# Mutating a minibinder against ribosomal protein uS5

The starting design is an 82-residue minibinder that lays its second strand along a strand of small ribosomal subunit protein uS5 from Desulfotalea psychrophila, while its second helix covers the adjoining surface. All structures and binding effects here are computed predictions, and none is measured.

Target sequence: MSDFKRSKANNNTEELIEKIVFINRVAKVVKGGRRFSFSAIVVVGDGNGKVGYGLGKANQVPEAIRKGVERARKDMALVSLTDVSIPHQVIGHYGAGRVFLRPASAGTGLIAGGPVRAVLEAAGVSNILTKCLGSHNPHNMVKATIDGLKQLRSAQKIAELRGKNVEEITA

Starting design: DMVEREAARVQRFLESQSDLVTEFPLGVKAKYDENGNPTEITFSIFLDFRTKEDMYEFAERLQAFFNKFDPEAAAEDAAKNQ

Binder T39, I41, F43 and I45 form backbone hydrogen bonds with target V29, A27, R25 and I23, respectively. Along the second helix, binder M55, A59, L62 and F66 cover target I20, P62, V61 and F38. Binder E6 and D70 form salt bridges with target R34 and R25.

Each mutant is made from, and compared with, the best design so far, called the parent sequence.

## 1. D48F

With D48F, predicted affinity for the target will probably stay put. On the binder's pairing strand, D48 sits near the like-charged target E121, whereas phenylalanine rests against target G114. Trading the acid for a hydrophobic ring apparently achieves little, and the mutation is dropped.

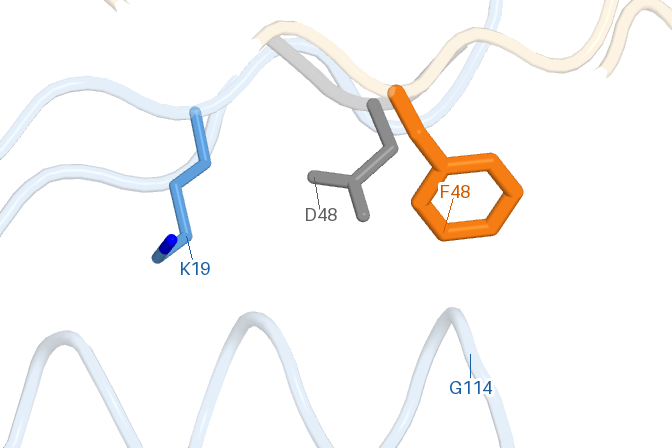
D48F with target K19 and G114, showing the old side chain in gray, the new one in orange and target residues in blue. Each close-up shows one of several predicted models, with close polar atoms joined by dashes; a bond that most other predictions lack is treated as absent in the text.

## 2. G27E

The G27E mutant is predicted to bind the target about as well as the parent sequence. Neither glycine nor glutamate at this position in the binder's first strand keeps contact with the target, which probably explains the indifference. Glycine stays.

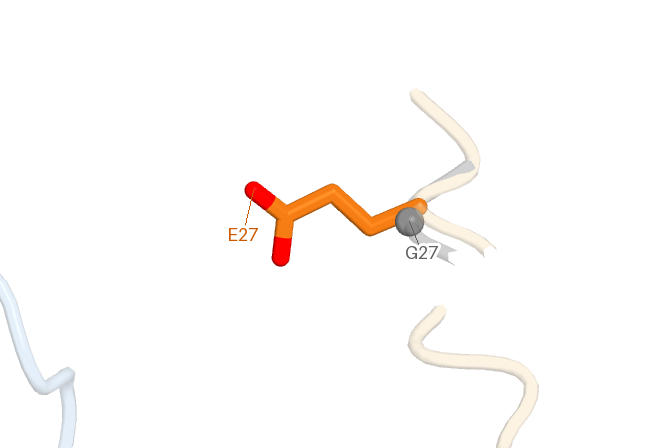
G27E, with no target residue near enough to draw.

## 3. E6Y and F43Q

Flag on E6Y with F43Q: a large predicted affinity loss. In the binder's first helix, tyrosine only grazes target R34, where E6 forms a salt bridge. On the pairing strand, glutamine keeps the backbone bond to target R25 but replaces aromatic packing with a hydrogen bond. Binder L62 also loses contact with target I23. Either mutation could be responsible, and neither is kept.

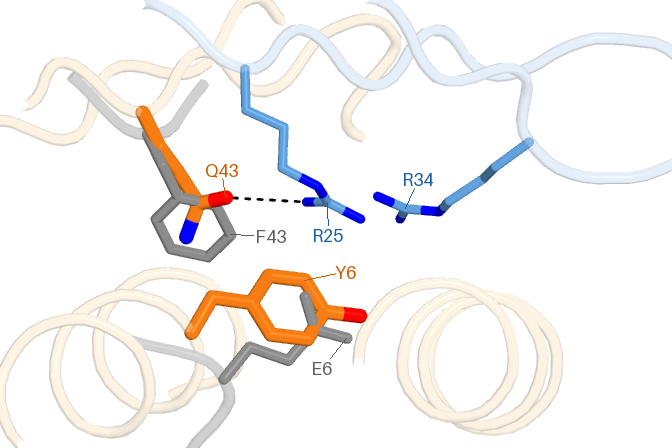
F43Q and E6Y with target R25 and R34.

## 4. I41T and F69M

Here I41T and F69M are examined. Modelled binding is slightly diminished. Threonine preserves the backbone bond to target A27, and methionine in the second helix only brushes target R25, as phenylalanine does. Elsewhere, binder D70 loses its salt bridge to target R25 and binder Y56 leaves target I65. These indirect losses may account for the dip, and the pair is dropped.

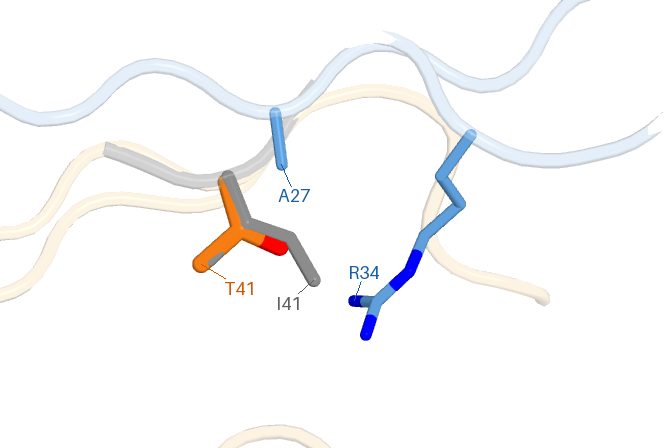
I41T with target A27 and R34.

## 5. A8K, T39S and K52M

With A8K, T39S and K52M, computed binding comes out weaker than for the parent sequence. Binder position 8 has no lasting target contact, and S39 retains the backbone bond to target V29. In the second helix, M52 gives up lysine's salt bridge with target E18 and lies against target M1, S2, I17 and E18. Farther along, the helix loses the contacts of binder A59 with target P62 and binder D70 with target R25. No single mutation can be blamed, and the parent sequence stands.

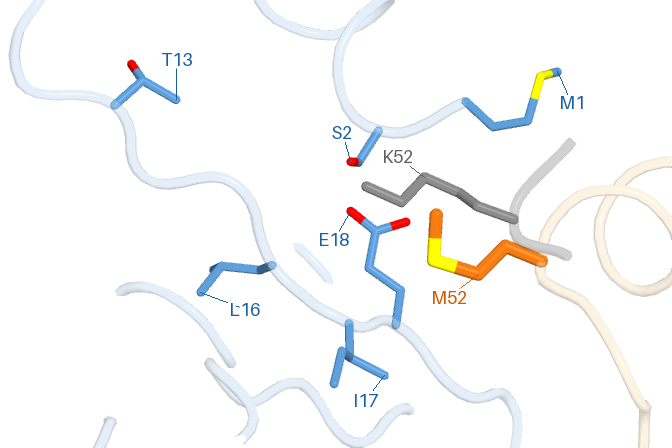
K52M with target M1, S2, T13, L16, I17 and E18.

## 6. M2R, R9Q and I41T

If M2R, R9Q and I41T are combined, affinity is expected to decrease. Binder M2 lies against target R34, and arginine keeps that contact while bringing two positive charges together, a plausible cost. Binder position 9 stays off the interface, and T41 keeps the backbone bond to target A27. The effects are not separated, and the set is discarded.

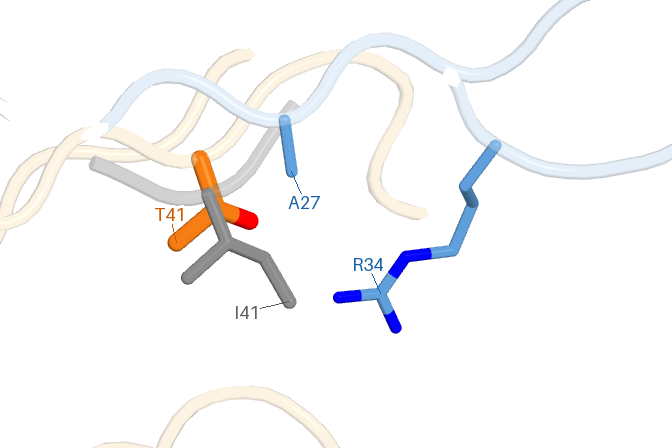
I41T beside target A27 and R34.

## 7. S44H and F66Q

The mutant carrying S44H and F66Q is a worse predicted binder than the parent sequence. Histidine maintains serine's hydrogen bond to target N24 but not its contact with target F22. Binder F66 rests on target R25 and F38; glutamine still meets that phenylalanine and hydrogen-bonds to the arginine. Binder D70 also loses its salt bridge to target R25. The new polar bond may be poor compensation for these losses, and neither mutation is retained.

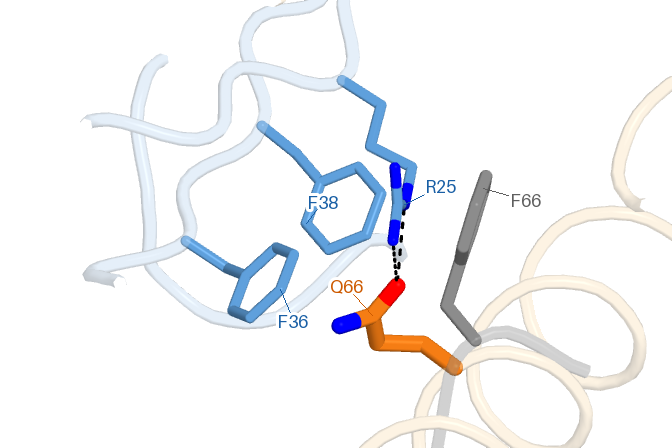
F66Q with target R25, F36 and F38.

## 8. D48R

Flag on D48R: a predicted affinity gain. Reversing the charge turns a repulsive pairing with target E121 into a salt bridge, although arginine now sits near the positive target R117. Since phenylalanine also removes the acid without helping, the benefit probably comes from the new attraction. This mutant becomes the parent sequence.

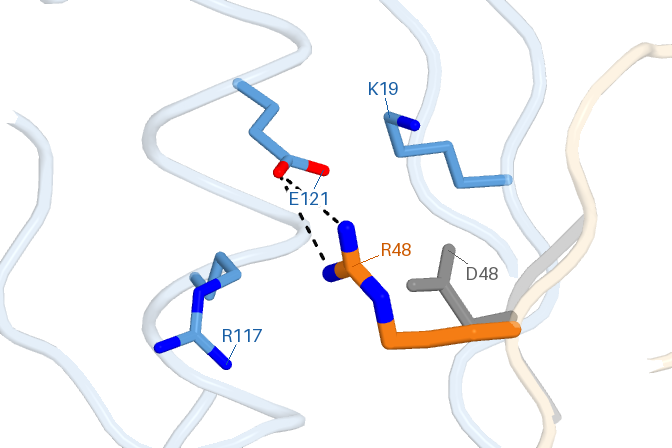
D48R with target K19, R117 and E121.

## 9. I41T

Here I41T is examined alone. Predicted binding is essentially unaffected. Both residues bond to target A27 through the backbone, and both are beta-branched and suited to a strand, which may be why the exchange is tolerated. The parent sequence is unchanged.

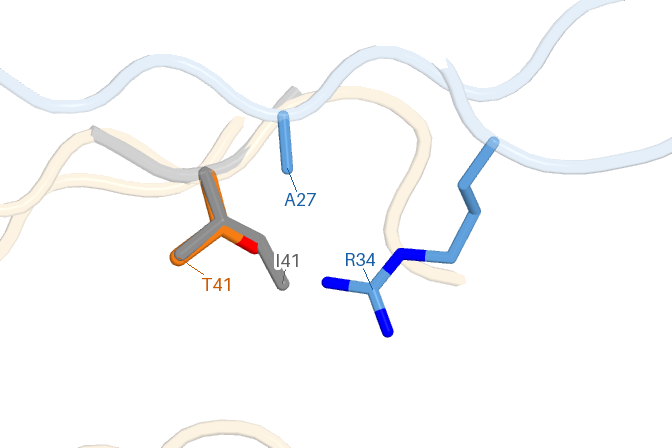
I41T near target A27 and R34.

## 10. T42I

With T42I, modelled binding comes out about equal to that of the parent sequence. On the pairing strand, either side chain leans on target V26. Isoleucine makes that contact more hydrophobic but finds no new partner, and this mutant is set aside.

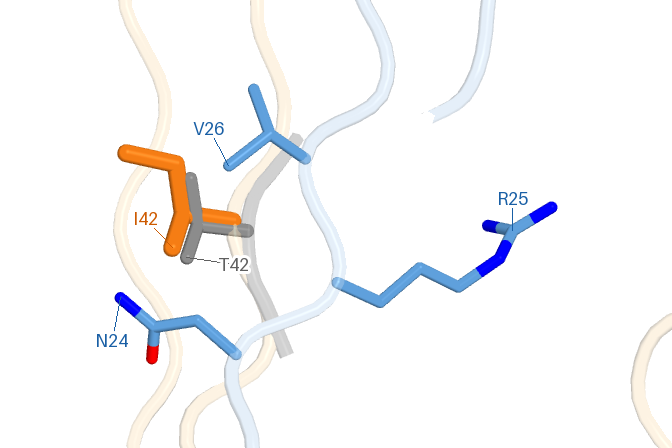
T42I with target N24, R25 and V26.

## 11. P25A and K52M

If P25A and K52M are made together, predicted affinity will probably increase slightly. Position 25, in the binder's first strand, has no persistent target contact either way. M52 gives up lysine's hydrogen bond to the target L16 backbone and its contact with target E18, and only skims target K19. Meanwhile, binder M55 gains contact with target I65, and binder E60 with target P62. The helix may settle differently, but K52M also appears in the unfavorable mutant 5, so it cannot take the credit alone. Both mutations are carried forward.

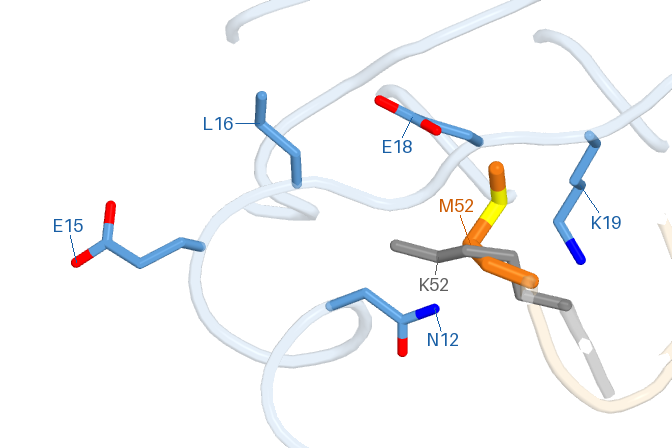
K52M with target N12, E15, L16, E18 and K19.

## 12. T42I, F69M and P71A

The mutant combining T42I, F69M and P71A is a slightly better predicted binder than the parent sequence. Binder position 42 still meets target V26, position 69 still grazes target R25, and position 71 remains off the interface. These contacts do not explain the gain. Replacing proline with alanine could steady the second helix, although that mutation is not tested alone. All three join the parent sequence.

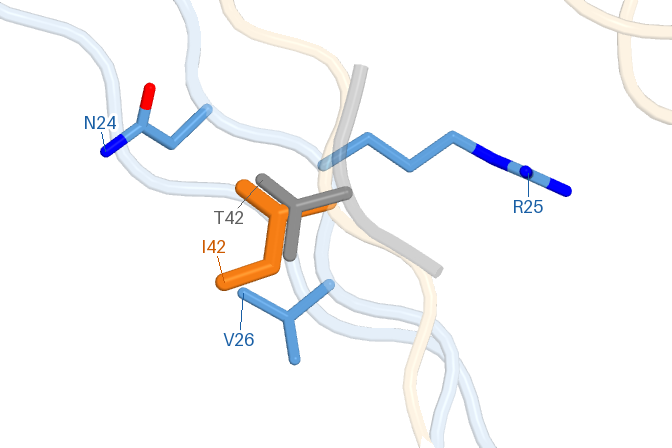
T42I beside target N24, R25 and V26.

## 13. F43I and A59M

Flag on F43I with A59M: a predicted affinity loss. Isoleucine holds the backbone bond to target R25 but loses the ring's packing there. Binder A59 touches target P62, while the longer methionine also reaches target I20, V61 and I65. Binder L47, however, loses the backbone bond it makes to target V21 in the parent sequence. Extra bulk under the helix may disturb strand pairing, or the missing ring may matter more. Both mutations are dropped.

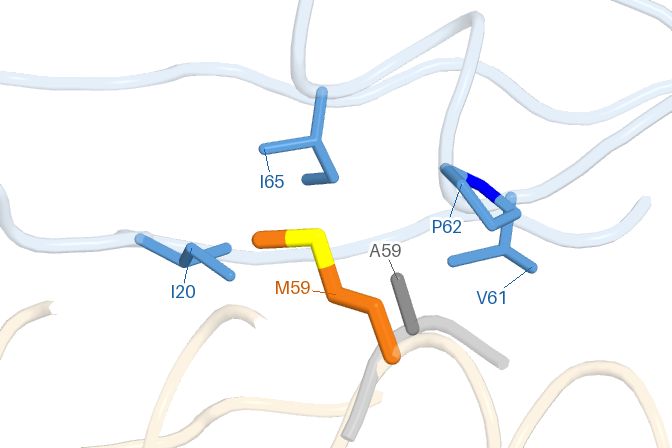
A59M with target I20, V61, P62 and I65.

## 14. F43D, R48Y and M55W

Here F43D, R48Y and M55W are examined. Computed binding is about the same. Aspartate exchanges packing against target R25 for a salt bridge. Tyrosine loses arginine's salt bridges to target E18 and E121, but hydrogen-bonds to the latter and lies against target R117. In the helix, tryptophan keeps contact with target I65 and trades target V21 and V69 for E18 and I20. Gains and losses may cancel, and the parent sequence stands.

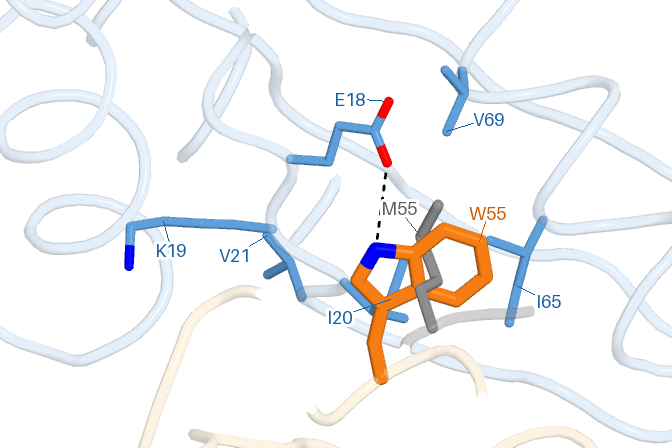
M55W with target E18, K19, I20, V21, I65 and V69.

## 15. F66E

With F66E, predicted binding comes out slightly weaker than for the parent sequence. Glutamate still contacts target R25 and F38 and adds a salt bridge to the arginine, but binder F43 no longer rests against that arginine. A charge probably suits this partly hydrophobic spot less well than a ring, and phenylalanine stays.

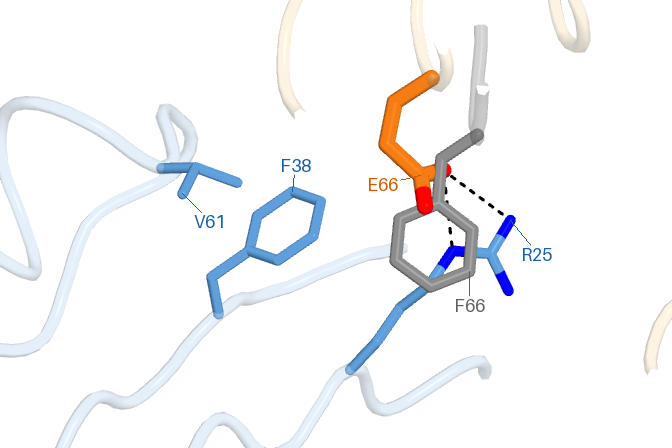
F66E with target R25, F38 and V61.

## 16. I41T

With I41T in the current parent sequence, predicted affinity will probably increase slightly. The backbone bond to target A27 persists, while binder I42 gains contact with target N24 and binder D70 gains a salt bridge to target R34. The same mutation is neutral in mutant 9, so the benefit seems indirect and dependent on the surrounding sequence. It is kept.

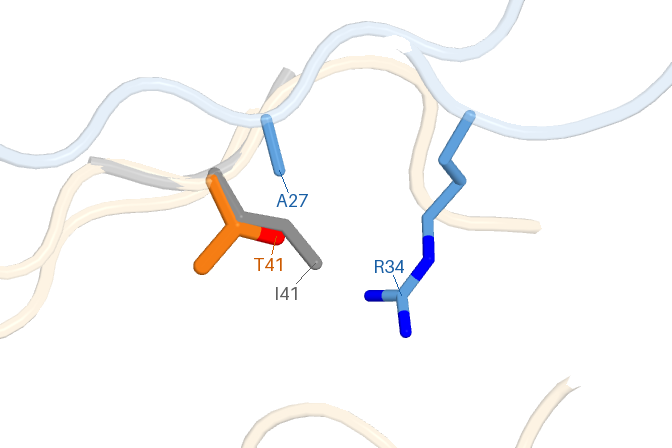
I41T alongside target A27 and R34.

## The resulting design

Mutant 16 is the best overall, carrying P25A, I41T, T42I, D48R, K52M, F69M and P71A. Its predicted binding is far better than that of the starting design, and its interface is modelled with confidence.

Final sequence: DMVEREAARVQRFLESQSDLVTEFALGVKAKYDENGNPTETIFSIFLRFRTMEDMYEFAERLQAFFNKMDAEAAAEDAAKNQ

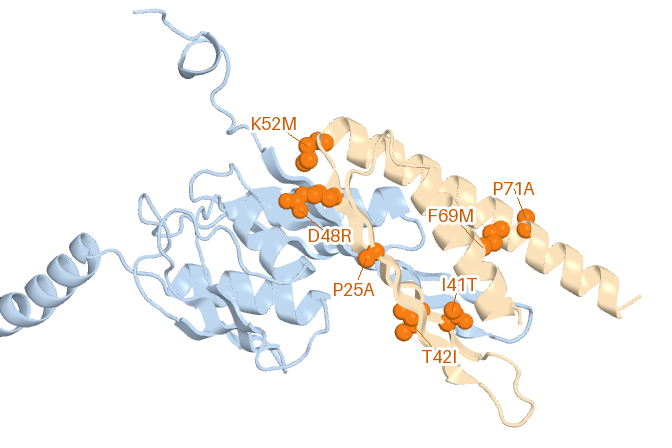
The final complex, with the target in pale blue, the binder in pale orange and side chains that differ from the start as orange spheres.

## What this target wants from a binder

The predictions favor a long paired strand. In the final design, binder positions 39, 41, 43, 45, 47 and 49 bond to the target backbone from V29 to K19, with threonine suiting position 41 and isoleucine tolerated at 42. The clearest side-chain preference is arginine at binder position 48, facing target E121 and, in the final design, E18.

Around target R25, the models favor phenylalanine at binder positions 43 and 66, although aspartate at 43 is tolerated in one combination. Acids at binder positions 6 and 70 complement target R34 and R25. The favored helix places nonpolar M55, a small A59 and L62 against target V21, I65, P62 and V61.

The predictions argue against an acid at binder position 48 and a polar replacement for binder F66. Less certainly, because these mutations come in combinations, they disfavor a positive charge at binder position 2, losing the acid at 6, glutamine or isoleucine at 43, and extra bulk at 59.